# Fitting a minibinder to a putative zinc protease domain

Let's begin with the surface our binder covers: a patch of loops and neighboring strands, with an acidic stretch and several aromatic side chains. It belongs to a putative ATP-dependent zinc protease domain-containing protein from Methylococcaceae. Nobody has measured binding here; every structure and outcome is a computed prediction.

Here is the target: MKLHRIGIAFLLGLVSAVSSAGDAPKPRDKVVMGWLESVFLLPWNLRLTAKLDTGAKTSALHSDNIQRFNRDGREWVRFTLESEDDDKTVVVERPLERTVYIKERHKGSSKREVVTLTLCKNGREYQTEFTLVDRSNFNYPLLLGRSFLSDVAVVDAGETFVFKAEGDPCNQRGKGSATPVPSPADGRR

And here is our starting minibinder, 67 residues long: QPFSAFSARRRFDRARRRLLGGREEEPRPQRLYQDFLRDFDALGDGAPAEPAYALFDRYYRRFRRLA

The predicted pose of the binder on its target:
């Protein structure tokens, strides 16, 4: 009798350990995305193809004509973005968050300006930082690194464009902050 | 002007969409596009112009057979 109760308590202890595992850090509310996805930069509704790169720490955005300037005692950055869907360009001005140094072969460090931009993906709005850089020799104009991905996405290396790009600016007219499609990542009604 | 891989891919993607005339999301065009993306990524970032254009030409012909 007592040995059987000890054995039962041991099994209940294992069940309690499983229950205590329920108190461990929960998986974040993330969405499964392909290793390539379309995103839209706001407010220009600029569609870009993004590589979702878990091997990169920071996000990088292809930019031309990157110029720092001063406005009202604060540093700003002016840069040009290219549309993927036509031949138009957009001149953008944003506050400079900071400058970072990236090591390059043969040239030592290069400086990259960091700005905050807002993007839409799958009807949701995100603010995140981008390093500005000439990526004309890269296959894709936008790279989303772990700084964005860690709270947002699980990357499926076997899939691309899991979400249709069509006219998304956060699921029509700025409703991107509305409740997303029910998913394991959100759990809310 | 220097070769830009993403600009060249962008132009290829427009040509592909014109060729397919709205059918680009059908299963066969979609699978072929996945194959193209894998082969293009396999060239590596900063791919030289000649291999990239050869790849675009090969895949454009394959898309034309689907159109």
């Amino acid at each position: 009798m007592k040995l059987h109760r000890i054995g039962i308590a041991f099994l209940l202890g294992l069940v309690s350990a499983v229950s205590s595992a329920g108190d461990a850090p929960k998986p974040r509310d993330k969405v499964v995305m392909g290793w390539l996805e379309s995103v839209f930069l706001l407010p220009w509704n600029l569609r870009l193809t993004a590589k979702l790169d878990t091997g990169a720490k920071t996000s990088a955005l292809h930019s031309d004509n990157i110029q720092r300037f001063n406005r009202d005692g604060r540093e700003w950055v002016r840069f040009t973005l290219e549309s993927e869907d036509d031949d138009k360009t957009v001149v953008v001005e944003r506050p400079l968050e900071r400058t970072v140094y990236i090591k390059e072969r043969h040239k030592g460090s290069s400086k990259r300006e960091v700005v905050t931009l807002t993007l839409c993906k799958n009807g949701r709005e995100y603010q995140t930082e981008f390093t500005l850089v000439d990526r004309s020799n890269f296959n894709y104009p936008l790279l989303l690194g772990r700084s964005f991905l860690s709270d947002v996405a699980v990357v499926d290396a076997g899939e691309t464009f899991v979400f249709k790009a069509e006219g998304d600016p956060c699921n029509q007219r700025g409703k991107g902050s509305a409740t997303p499609v029910p998913s394991p990542a959100d759990g809310r009604r | 002007q220097p070769f830009s891989a993403f600009s060249a891919r962008r132009r290829f993607d427009r040509a592909r969409r014109r060729l397919l005339g709205g059918r680009e999301e059908e299963p066969r065009p979609q699978r072929l596009y996945q194959d193209f993306l894998r082969d293009f990524d396999a060239l590596g970032d900063g791919a030289p112009a000649e291999p990239a254009y050869a790849l675009f030409d090969r895949y454009y012909r394959r898309f034309r057979r689907l159109a």

The binder's first helix sets Phe6 against target His62, Ser136, Tyr140 and Pro141, and extends arginines toward the acidic stretch from Glu82 to Asp87. Its second helix meets target Trp35, Leu36, Tyr140 and Phe161. We compare each candidate with the parent sequence, meaning the best design so far.

## 1. E25D+F40K

Taken as a whole, the E25D+F40K candidate may well bind less tightly than the parent sequence, the prediction says. Binder Glu25 starts out paired with target Lys164, and binder Phe40 rests on target Asn139 and Tyr140. The candidate cannot be placed reliably, so we can only suspect that lysine replaces that ring poorly.

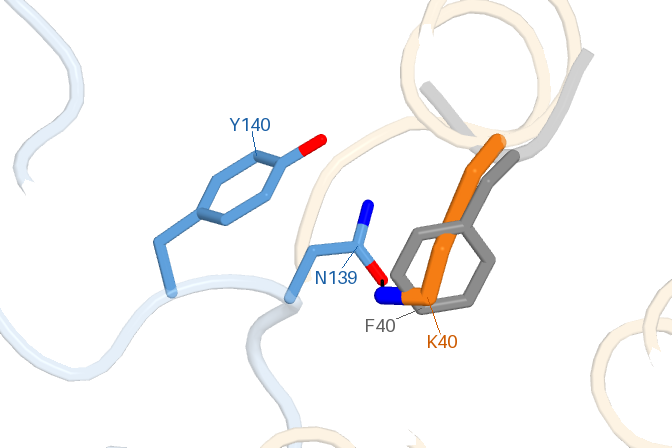
F40K beside target Asn139 and Tyr140, with the old side chain gray, the new one orange and target residues blue. Throughout, dashed lines are the polar contacts of just the one model drawn; some don't hold up in repeat predictions, and the text doesn't count them.

## 2. A5P+S7R

Once A5P+S7R is in the sequence, predicted affinity is far higher. In the first helix, Pro5 trades alanine's backbone hydrogen bond with target Ser136 for packing against Asn137, Phe138 and Asn139. Where serine only grazes target Glu82, the longer, positive Arg7 forms a salt bridge, and it also hydrogen-bonds to target His62. Either mutation could explain the gain, and we carry both forward.

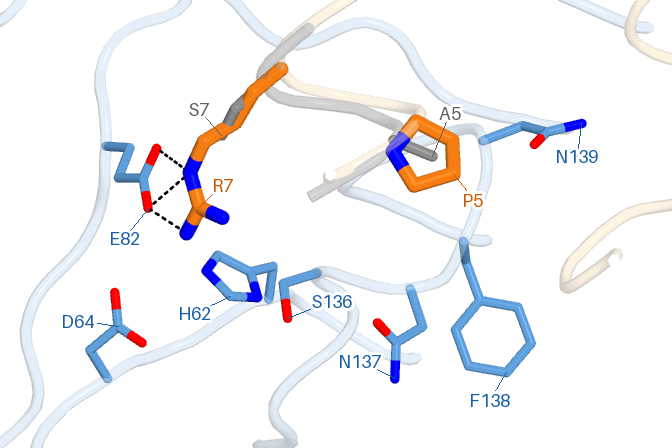
A5P+S7R with target His62, Asp64, Glu82 and Ser136 through Asn139.

## 3. P5T+L37V

When P5T+L37V is modeled, the complex is destabilized. Binder Thr5 recovers the backbone bond to target Ser136 but gives up packing on Asn137 and Phe138. In the second helix, Val37 settles against target Trp35 and Leu36, replacing leucine's glancing contacts. Losing proline's fit may be the cost, though we cannot separate the mutations.

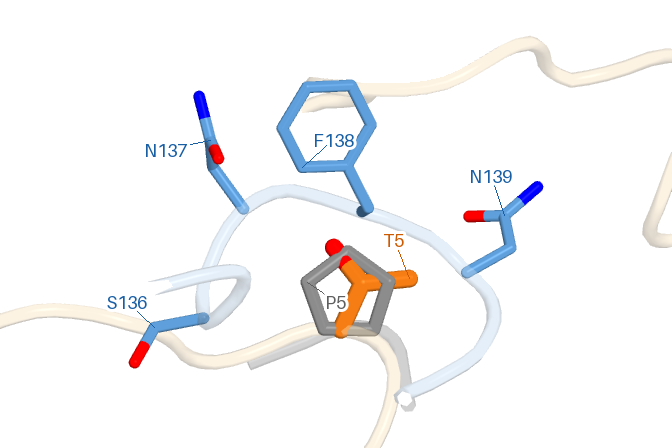
P5T beside target Ser136 through Asn139.

## 4. R10A+R64E

By prediction, the R10A+R64E candidate may well bind about as tightly as the parent sequence. Binder Ala10 still touches target Glu84, but loses arginine's salt bridge to Glu82 and hydrogen bond to Ser83. Position 64, in the third helix, has no lasting contact either way. We keep neither mutation.

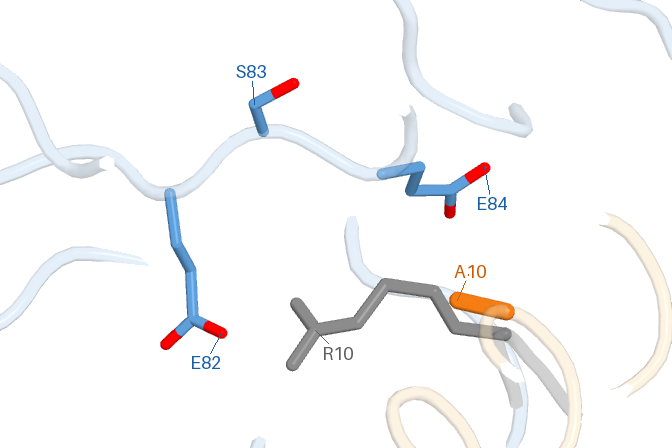
R10A beside target Glu82, Ser83 and Glu84.

## 5. F3D+F40I

With F3D+F40I in place, affinity is expected to be lower. Binder Asp3 loses phenylalanine's light touch on target Ser136 and Asn137. Binder Ile40 still lies against target Asn139, but without the backbone hydrogen bond. Perhaps a branched side chain sits awkwardly here, although either mutation could be responsible.

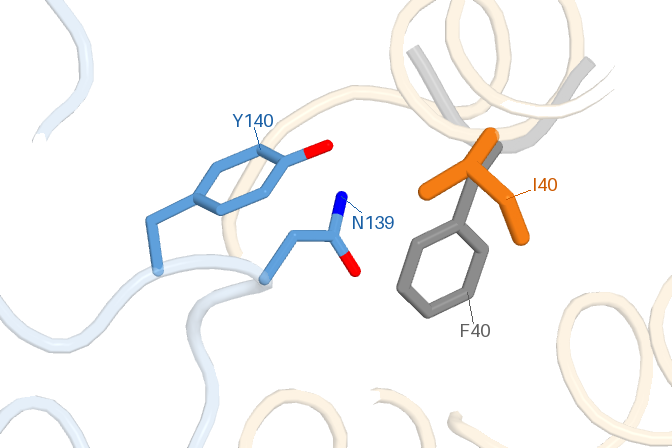
F40I beside target Asn139 and Tyr140.

## 6. S4N+P5H

When we model S4N+P5H, the complex is essentially unaffected. Binder Asn4, like serine, hydrogen-bonds to target Ser136. Binder His5 keeps proline's packing on target Asn137 and Phe138, and exchanges the Asn139 contact for hydrogen bonds to Ser136. That looks like an even trade, and the parent sequence stays.

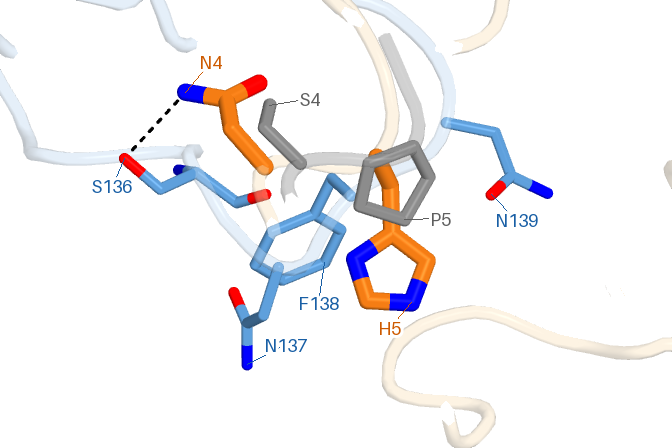
S4N+P5H with target Ser136 through Asn139.

## 7. R23H

Taken alone, R23H is predicted to leave binding about as tight as in the parent sequence. Neither side chain at this binder loop position holds on to the target, which probably explains the indifference. We keep arginine.

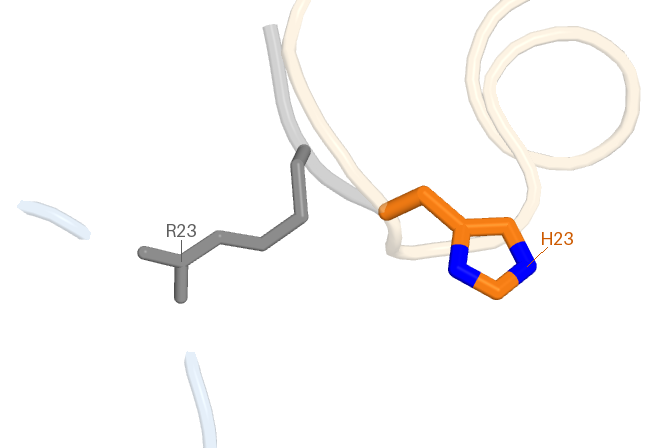
R23H, with the old binder laid onto the new pose and no target residue near enough to draw.

## 8. S4N+F6L

Once S4N+F6L is in, computed affinity is far lower. Binder Asn4 touches target Ser136 without serine's hydrogen bond. Binder Leu6 keeps phenylalanine's neighbors but loses the backbone bond to target Phe138. Since candidate 6 tolerates S4N, suspicion falls on leucine, whose shape may seat the helix differently.

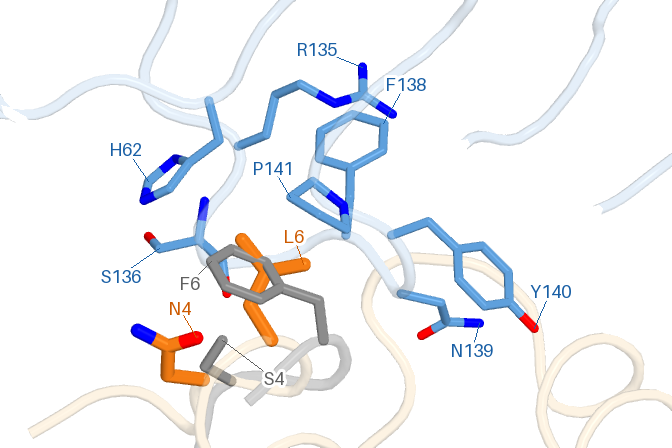
S4N+F6L with target His62, Ser136, Phe138, Tyr140 and their neighbors.

## 9. S4D+F40Q

When S4D+F40Q is modeled, the complex is strongly destabilized. In the parent sequence, Ser4 hydrogen-bonds to target Ser136 and Phe40 to target Asn139, both on one loop. Disturbing both footholds may be too much, but with no dependable placement we cannot read the new contacts.

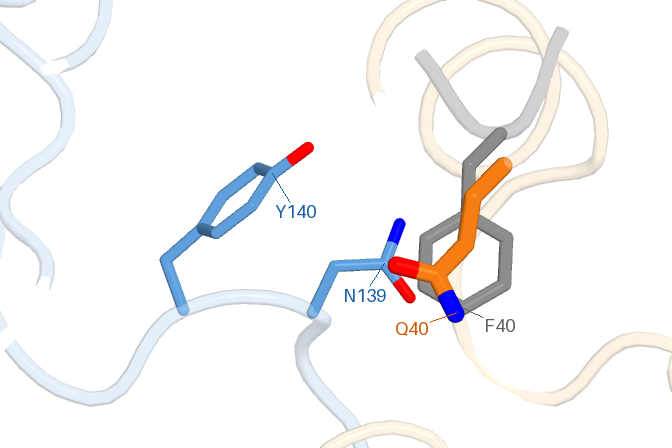
F40Q beside target Asn139 and Tyr140.

## 10. R9E

Taken alone, R9E may well make binding far weaker than in the parent sequence, according to the prediction. Binder Arg9 pairs with target Glu84, lies against Tyr140, and hydrogen-bonds to Thr49 and the Asn139 backbone. Glutamate yields no trustworthy pose. Plausibly, it repels the acidic stretch and cannot donate those hydrogen bonds.

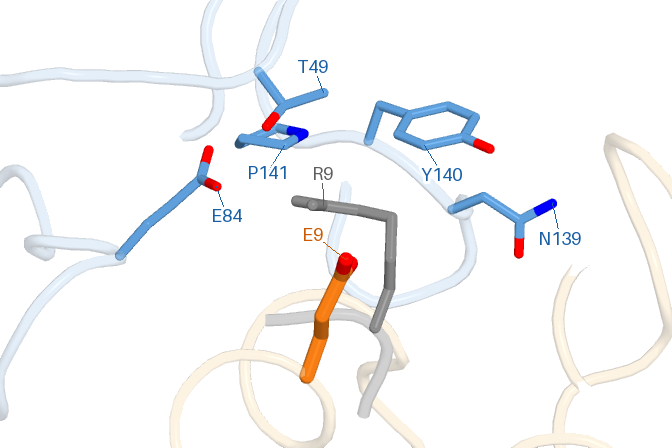
R9E with target Thr49, Glu84, Asn139, Tyr140 and Pro141.

## 11. R10A

With only R10A introduced, predicted affinity is about unchanged. As in candidate 4, the links to target Glu82 and Ser83 go while packing on Glu84 remains. So neighboring arginines can matter very differently, perhaps because binder Arg7 already pairs with target Glu82. The parent sequence stands.

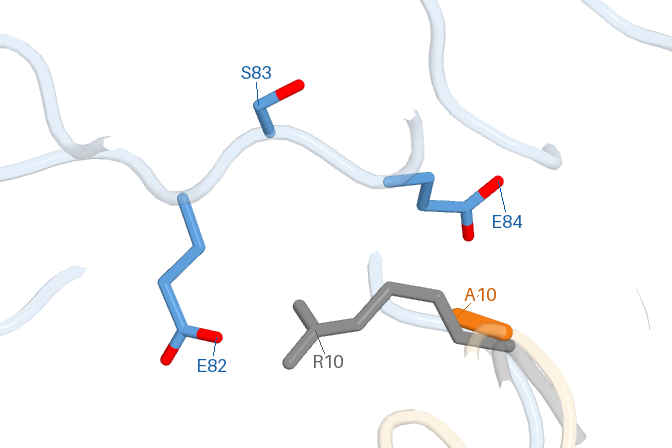
R10A with target Glu82 through Glu84.

## 12. F6S

When we model F6S, the complex is greatly destabilized. Phenylalanine nestles among target His62, Tyr140, Pro141 and their neighbors, whereas serine merely brushes Ser136, Phe138 and Asn139. The binder shifts, and its Pro5 loses packing too. A small polar group apparently cannot fill this site.

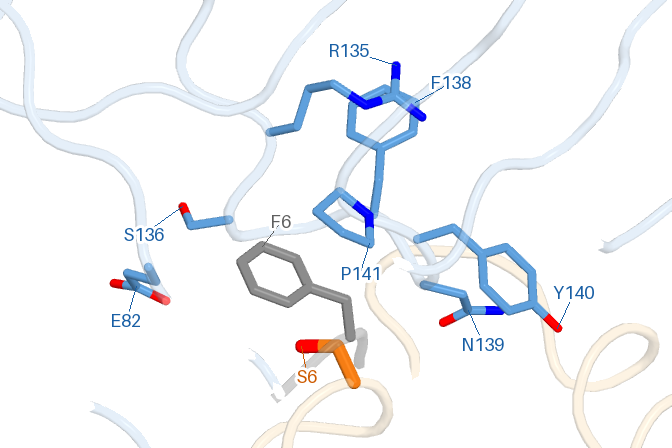
F6S with target residues including Ser136, Phe138, Asn139 and Tyr140.

## 13. F6V

On its own, F6V is predicted to give much looser binding than the parent sequence. Valine preserves the backbone bond to target Phe138 but no longer reaches His62 or Arg135. Being hydrophobic seems insufficient here; reach and shape probably count as well.

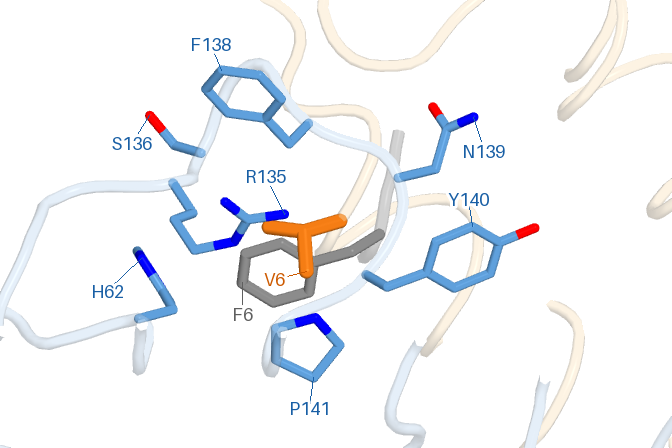
F6V with target His62, Arg135, Ser136 and Phe138 through Pro141.

## 14. A52V

Once A52V is in the sequence, expected affinity is higher. Neither residue at this third-helix position makes steady contact with the target, so direct contacts don't explain it. Elsewhere, binder Leu37 gains target Phe161 and binder Phe40 gains target Tyr140, while some other contacts lapse. Valine might adjust how the helices sit together. We carry it forward.

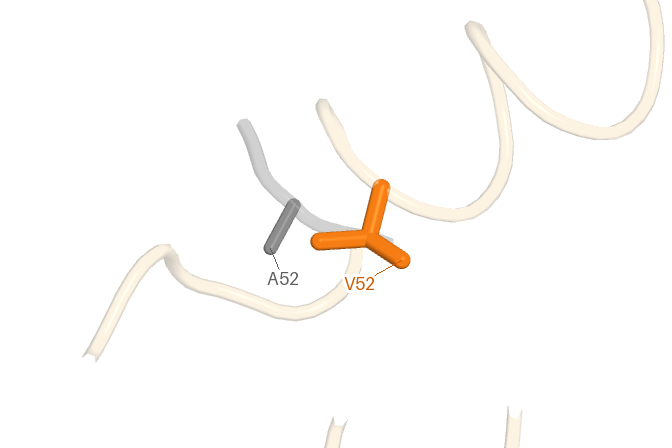
A52V, with no target residue close enough to draw.

## 15. L37M+G44T

Modeling L37M+G44T leaves the complex much less stable. Binder Met37 keeps target Leu36 and Phe161 but loses Thr160. In the binder's loop, Thr44 loses glycine's backbone bond to target Asn139. The loop may need glycine's flexibility, though neither mutation is tested alone.

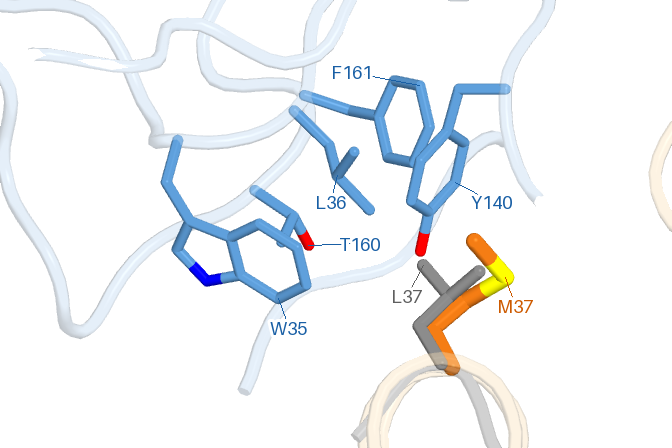
L37M with target Trp35, Leu36, Tyr140, Thr160 and Phe161.

## 16. F6M+Q30R

Taken together, F6M+Q30R may well tighten binding relative to the parent sequence, the prediction says. Binder Met6 has fewer neighbors than phenylalanine, yet retains target His62, Ser136, Tyr140, Pro141 and the backbone bond to Phe138. In the second helix, Arg30 hydrogen-bonds to the backbone of target Phe161, where glutamine has no stable contact. Flexible methionine may stand in for the ring while arginine adds reach, but we cannot divide the credit. Both join the parent sequence.

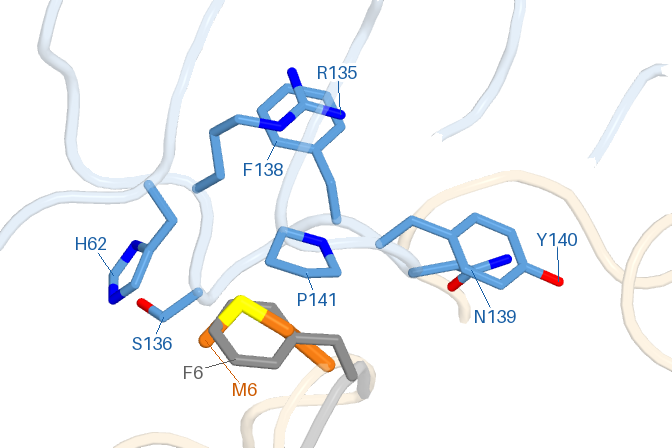
F6M with target His62, Arg135, Ser136 and Phe138 through Pro141.

## 17. M6H+D45N

Once M6H+D45N is in, predicted affinity is lower. Binder His6 keeps methionine's contacts and adds others, including a hydrogen bond to target Arg135. In the binder's loop, neutral Asn45 loses aspartate's salt bridge to target Lys51. That loss, or the cost of burying a polar ring, could explain the decline. We keep neither mutation.

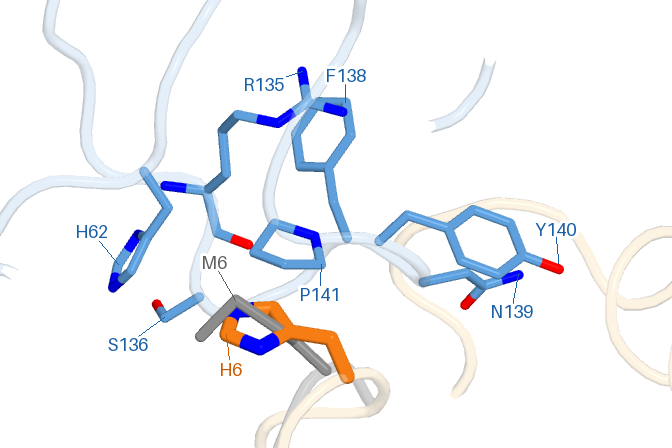
M6H with target His62, Arg135, Ser136 and Phe138 through Pro141.

## What this target wants from a binder

Our best design is candidate 16, which carries A5P+F6M+S7R+Q30R+A52V. It is predicted to bind far better than the start, with a confidently modeled interface.

Here is its sequence: QPFSPMRARRRFDRARRRLLGGREEEPRPRRLYQDFLRDFDALGDGAPAEPVYALFDRYYRRFRRLA

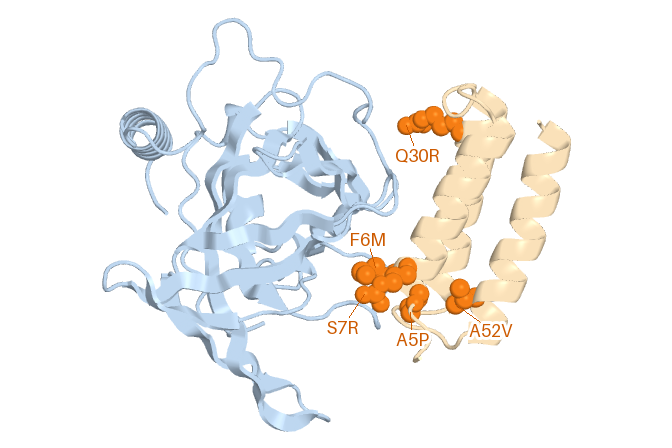
The whole final complex, with the target pale blue, the binder pale orange and side chains that differ from the start as orange spheres.

The predictions favor a first helix fitted closely to the target loop from Ser136 to Pro141. That means proline, or possibly histidine, at binder position 5, and phenylalanine or methionine at 6, hydrophobic residues that reach target His62 while preserving the backbone bond to Phe138. Arginines at binder positions 7 and 9 complement the target's acids, with the clearest evidence at 9. Binder positions 10, 23 and 64 look more forgiving.

Further along the binder, the predictions favor Val52 away from the interface, hydrophobic Leu37 and aromatic Phe40 for packing, Arg30 for a hydrogen bond, and a loop with Gly44 and an acidic Asp45 facing target Lys51. Apart from Val52, those preferences rest on paired mutations, so hold them loosely. Above all, the predictions argue against a small or branched side chain at binder position 6 and a negative charge at position 9.